Side-chain swaps in a minibinder against PCu(A)C

The target is the copper chaperone PCu(A)C from Alphaproteobacteria.

Target sequence, possibly one domain of the protein: MSIRYLNSNTLHFTAMIALAVIVFGGHAQAAGVTVSNGWIRKLPANLPAAGYFELHNGGDKAVSLTGANSPACGMLMLHQSKDIGGMEHMSDVASVDVAAGKTVTFAPGGYHLMCMHPGPALQIGAKVPVTLNFRGGTKVVADFAVRNAGGK

Starting minibinder, 90 residues: MPKVKKLSKEDALIILKEQPGVTYPSSVTPDDIEGFEYEGENGEEMVILLLVNVKPAILYVLGGEDPLAQPVTKELIDEIKKVLEEMAKQ

Backbone model:
């Protein structure tokens, strides 16, 4: 009788081990976020360098891009141009939201990354890693091609 | 000898839009701007942008030892454009 009955502590321990393994091995990443066509414009005199890319959210929930960094930049910031009183101004951007199934394009004249204090790795013809940070702690790393002033 | 490379009007406007702390009229189009990469004899590098078809005309010197954004006369900016275009042909 006692050999055929596992006591309740043994069953709970076994169930907790299986549940813990499933929880650790089964966590979902923010799947479906794709970064493509990343590039940075390198200007003379180590002027600030603008970066561009496409951000596709193939997941089922909205995502929020909150920041970026790269070892090639002293600081890497989200910026956009705004028309204020008939004058264009560059503004810091706290976040960029991408709805489920949508793409946001960082392109000249819109949103861009701004590489402040470019480092020696930011050389025309090189690729540099850029880490994009999302609300909730998800990170995506992509290689950005370094292009000349003409975007080539 | 200084080295000068002319930028396309489209690239010049994009580069202007990318500059932190620089302001310009929102009505500017590629037809209103000229752009040049400039390397002096001492190796000093800069980007020179000219807003030629706005009033007042504006000279931008980006980088270098004496960066500026300055309204100028049409006569002066036309002369600067002429000199830089001639240097870019060399």

All structures here are computed rather than measured, so every effect on binding is a prediction.

What does E18W+G63F do to the starting binder? Predicted affinity falls. E18, in the binder's first helix, forms a salt bridge with target R41 and a hydrogen bond to target Y52. Tryptophan trades both for packing against target residues including Y52, M90 and P108, while binder position 63 only grazes the target either way. The lost polar bonds are a plausible cause, though this step cannot separate the swaps. The starting design remains the parent, the best design so far.

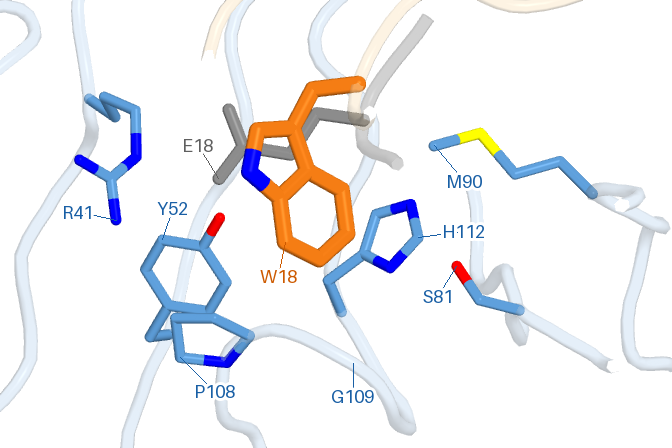
E18W near target R41, Y52, M90 and P108, with the old side chain gray, the new one orange and target residues blue. Throughout, dashed lines are the polar contacts of just the one model drawn; some don't hold up in repeat predictions, and the text doesn't count them.

How does D11S+L62E fare? It is predicted to be strongly deleterious. Binder D11 rests against target G150, which the shorter serine hardly reaches. At binder position 62, glutamate still meets target L47, but it replaces a contact between two leucines with a charge beside a nonpolar group. Either change could be costly, and neither is kept.

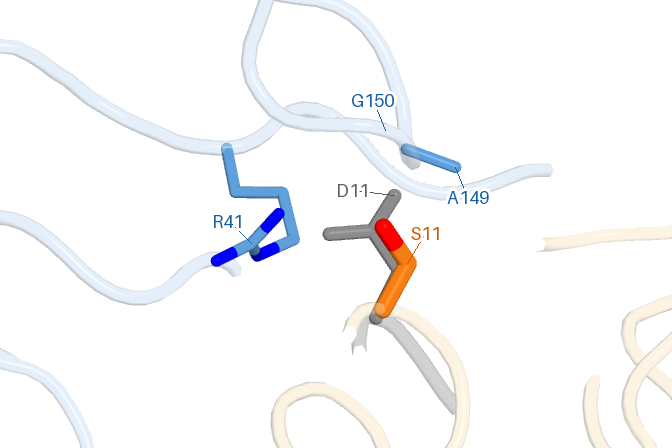
D11S beside target R41, A149 and G150.

What about E18F on its own? This swap underperforms the parent in silico. The ring lies against target R41, A50 and Y52, but it can form neither the salt bridge nor the hydrogen bond that glutamate makes. With only one swap involved, the inference is firmer: aromatic packing does not seem to make up for polar bonds here.

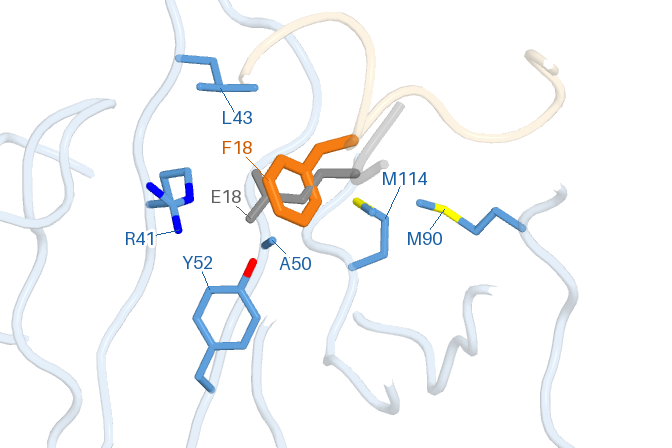
E18F among target R41, A50 and Y52.

Does I14A+E45P change the picture? Predicted affinity falls sharply. Alanine keeps binder position 14 in touch with target P108, though with less nonpolar surface to offer. Proline still meets target P44 but loses E45's hydrogen bond to the backbone of target A45, and binder L62 comes off target L47. Position 45 is in a strand, where proline's rigid backbone and missing amide hydrogen often fit poorly, so distortion may contribute.

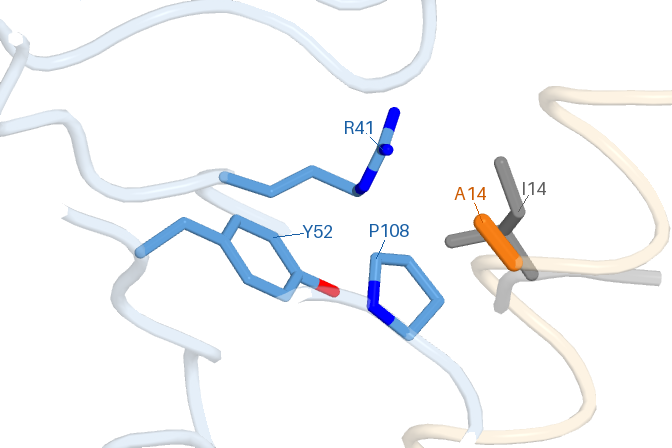
I14A with target R41, Y52 and P108.

What happens with P20K+S26K? The pair is predicted to impair binding severely. P20, in a binder loop, nestles against target P48, M90, M114 and M116. Lysine keeps only M90 of that nonpolar patch, reaching target H79 and D92 instead. At binder position 26, lysine gains a salt bridge to target D83 but gives up most of serine's hydrogen bonds. The new charges apparently do not repay the lost fit.

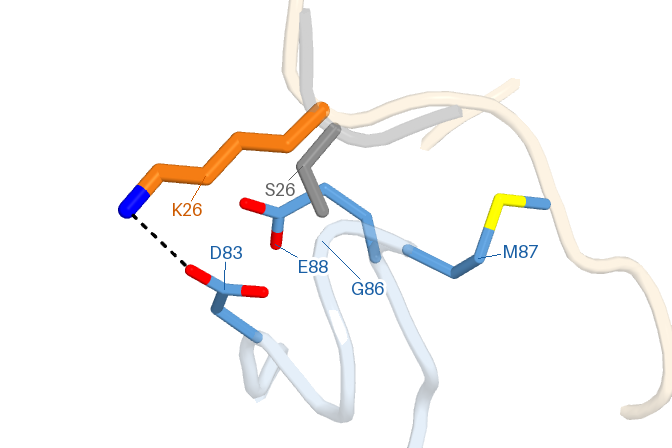
S26K next to target D83, G86, M87 and E88.

And I15F+S26D? It underperforms by a wide margin in silico, and the variant cannot be placed reliably on the target. In the parent, binder I15 touches target L43, and binder S26 hydrogen bonds to target D83 and E88. A bulky ring might crowd the first site, and aspartate might be repelled at the second, but without a dependable structure these are guesses.

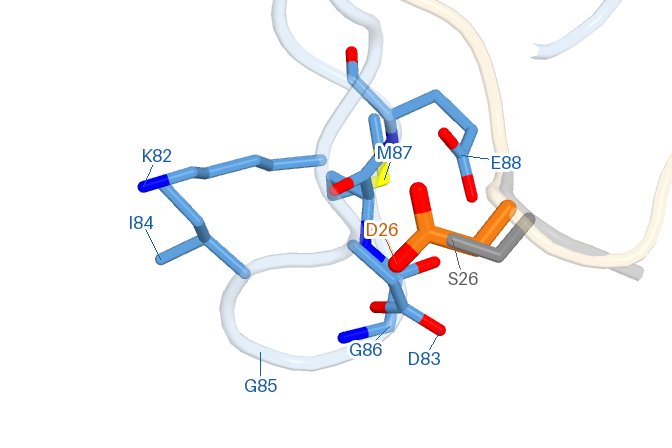
S26D, with the variant laid onto the parent's pose, near target D83, G86 and E88.

Where does T23N+E37Q lead? Predicted affinity rises, and this design becomes the parent. Binder T23 leans on target H89, and asparagine keeps that loop contact while adding a hydrogen bond. In the binder's second strand, Q37 meets target P44 as glutamate does, but without a charge against the nonpolar ring. Nearby, binder I14, I15 and Q19 pick up target R41, P44 and L47 respectively, while some other contacts lapse. Either swap, or both, could supply the gain.

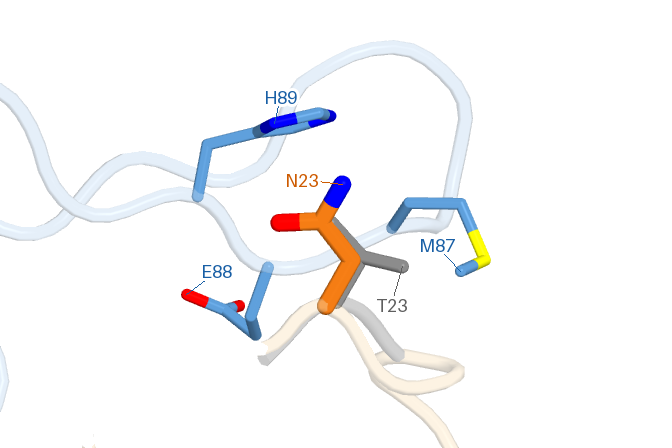
T23N alongside target M87, E88 and H89.

How does the new parent respond to Q19R? The swap is predicted to be highly deleterious, and no trustworthy bound arrangement emerges. In the parent, binder Q19 lies against target L47, just before P20 in the loop. A longer, positively charged side chain may be hard to accommodate there, though there are no reliable new contacts to confirm it.

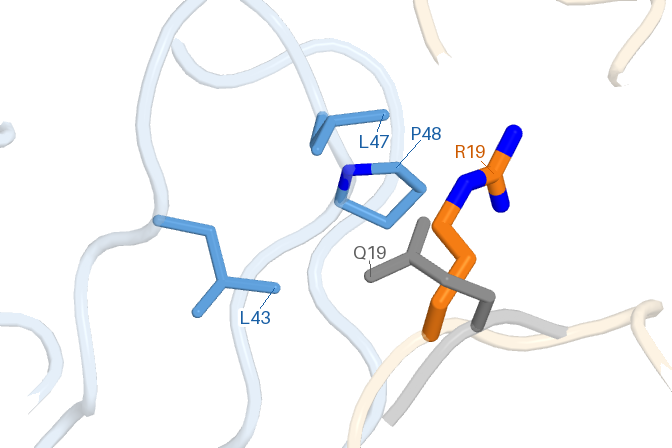
Q19R near target L43, L47 and P48.

What is the effect of E18Q+V22M? It is predicted to be roughly neutral, so the parent stays. Glutamine loses the salt bridge and the bond to target Y52, but it hydrogen bonds to target R41 and to the backbone of target R41 and P48. Binder position 22 only brushes target E88, before and after. This suggests that position 18 can do without a charge if a side chain of similar length still makes polar bonds.

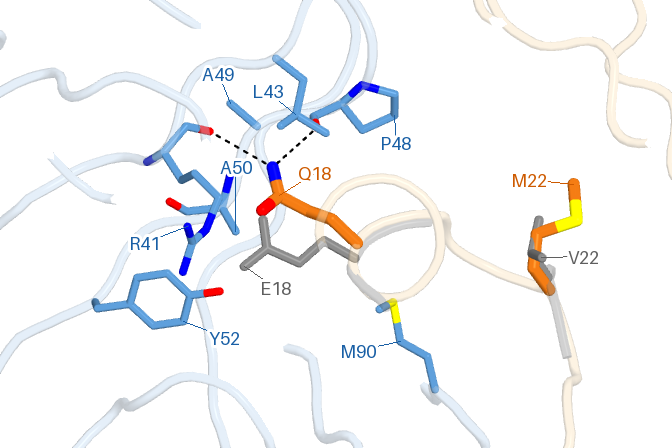
E18Q+V22M with target R41, P48, A50 and Y52.

How about I15M+L62H? Predicted affinity falls steeply. Methionine retains binder I15's contacts with target L43 and P44, and histidine stays on target L47 while adding a hydrogen bond to the backbone of target A45. Binder S26 loses some of its hold on target G86 and M87, but the contacts do not readily explain so large a drop.

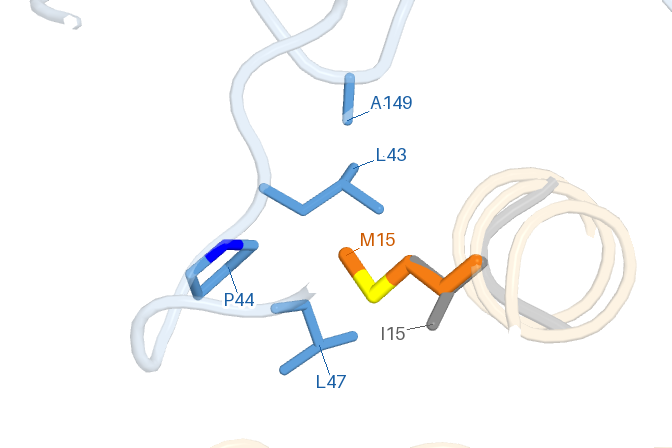
I15M beside target L43, P44 and L47.

What comes of E18D+V47A? This step is predicted to impair binding greatly, and it leaves the binder's placement uncertain. Both side chains get shorter. Aspartate keeps the charge of binder E18 but may not reach target R41 and Y52, while alanine offers less surface where binder V47 covers target P44 and L47. The loss cannot be assigned to either swap alone.

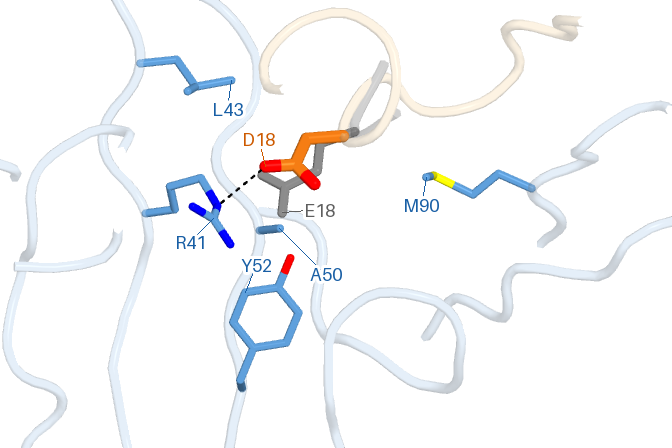
E18D among target R41, A50 and Y52.

What does I14S+V47I bring? It falls far short of the parent in silico, again without a dependable model of the complex. Serine removes the nonpolar side chain that binder I14 rests on target R41, and isoleucine adds bulk where binder V47 meets target P44 and L47. Lost packing and crowding are both possible explanations.

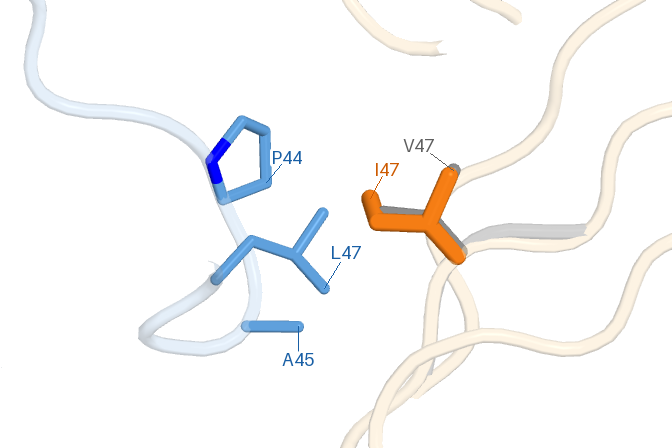
V47I, with the variant superimposed on the parent's pose, near target P44, A45 and L47.

How does G63K play out? It is predicted to be beneficial, and the variant takes over as parent. The lysine, in a binder loop, only skims target L47. The new contacts come from binder E65, which settles against target M116 and H117 and hydrogen bonds to the H117 backbone. The effect therefore looks indirect: replacing a flexible glycine may favor a loop shape that brings E65 to the target.

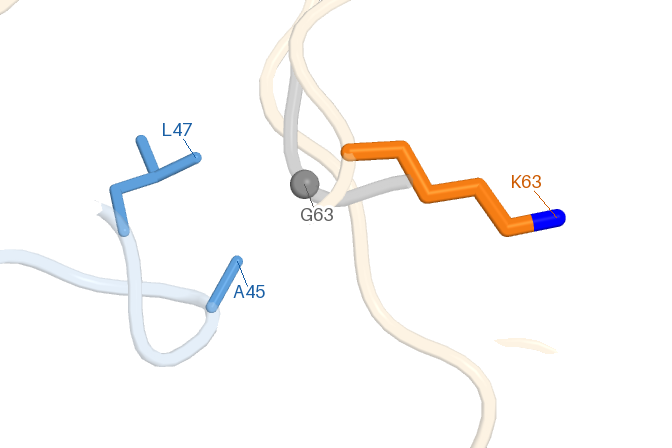
G63K next to target A45 and L47.

What does S26K do alone on this parent? Predicted affinity falls. Lysine forms salt bridges with target D83 and E88 and keeps the backbone-to-backbone bond with target G86, but serine's other hydrogen bonds to these residues disappear. A small hydroxyl seems to suit this spot better than a long, flexible cation, even beside acidic residues. The larger loss with P20K+S26K hints that P20K carries its own cost, although the parents differ.

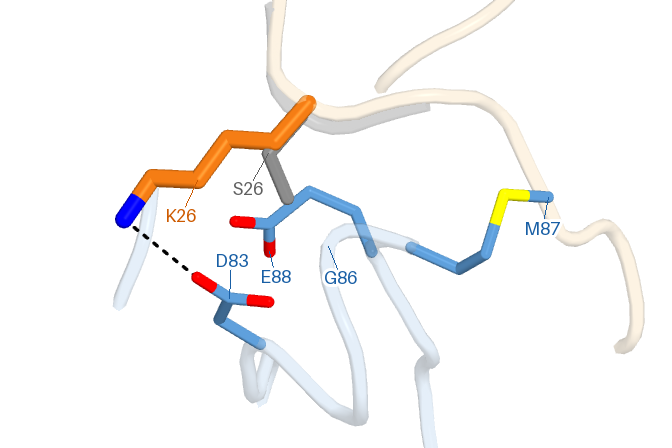
S26K with target D83, G86, M87 and E88.

And what of G64L? It is predicted to impair binding, so the glycine stays. Leucine makes only glancing contact with target A45, N46 and L47, while neighboring binder E65 loses its grip on target M116 and H117. Glycine at position 64 may permit the backbone shape that puts E65 in place.

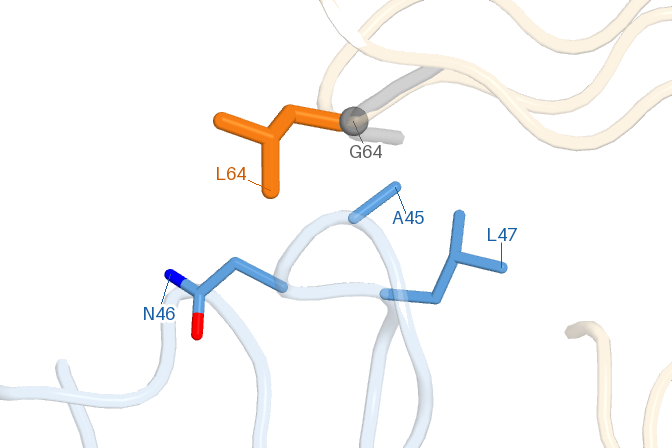
G64L beside target A45, N46 and L47.

The best design overall carries T23N+E37Q+G63K. It outperforms the starting binder in silico, and its interface is modelled with confidence.

Final sequence: MPKVKKLSKEDALIILKEQPGVNYPSSVTPDDIEGFQYEGENGEEMVILLLVNVKPAILYVLKGEDPLAQPVTKELIDEIKKVLEEMAKQ

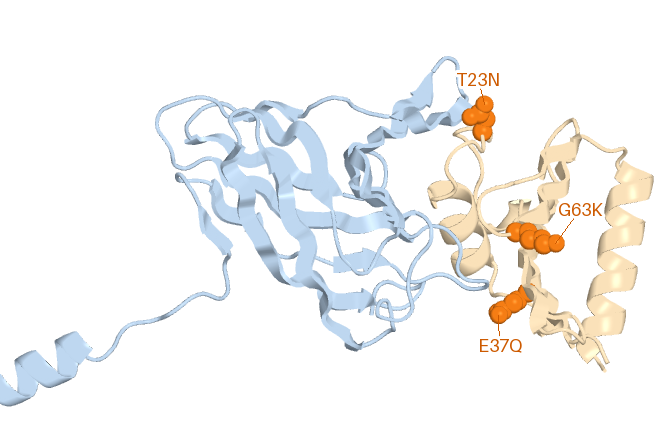
The whole final complex, with the target pale blue, the binder pale orange and the side chains changed by T23N+E37Q+G63K as orange spheres.

For this target, the predictions favor polar anchors alongside close nonpolar packing. Binder position 18 appears to need a polar side chain long enough to bond with target R41, such as glutamate or perhaps glutamine. Serine suits binder position 26, facing target D83, G86 and E88, while binder Y24 pairs its backbone with target E88. Binder P20 covers the target's methionine-rich patch, binder I14 rests on target R41, and binder I15, V47 and L62 supply aliphatic surface for target L43, P44 and L47.

Around that core, the predictions favor neutral amides at binder positions 19, 23 and 37, although the latter two are tested only together and N23's bond to target H89 is not among the final contacts. They also favor binder K63 followed by G64, with E65 reaching target M116 and H117. The clearest things to avoid in the binder are phenylalanine at 18, arginine at 19, lysine at 26 and leucine at 64. Paired swaps add more tentative warnings against tryptophan or aspartate at 18, proline at 45, and polar or charged side chains at 14, 20 and 62.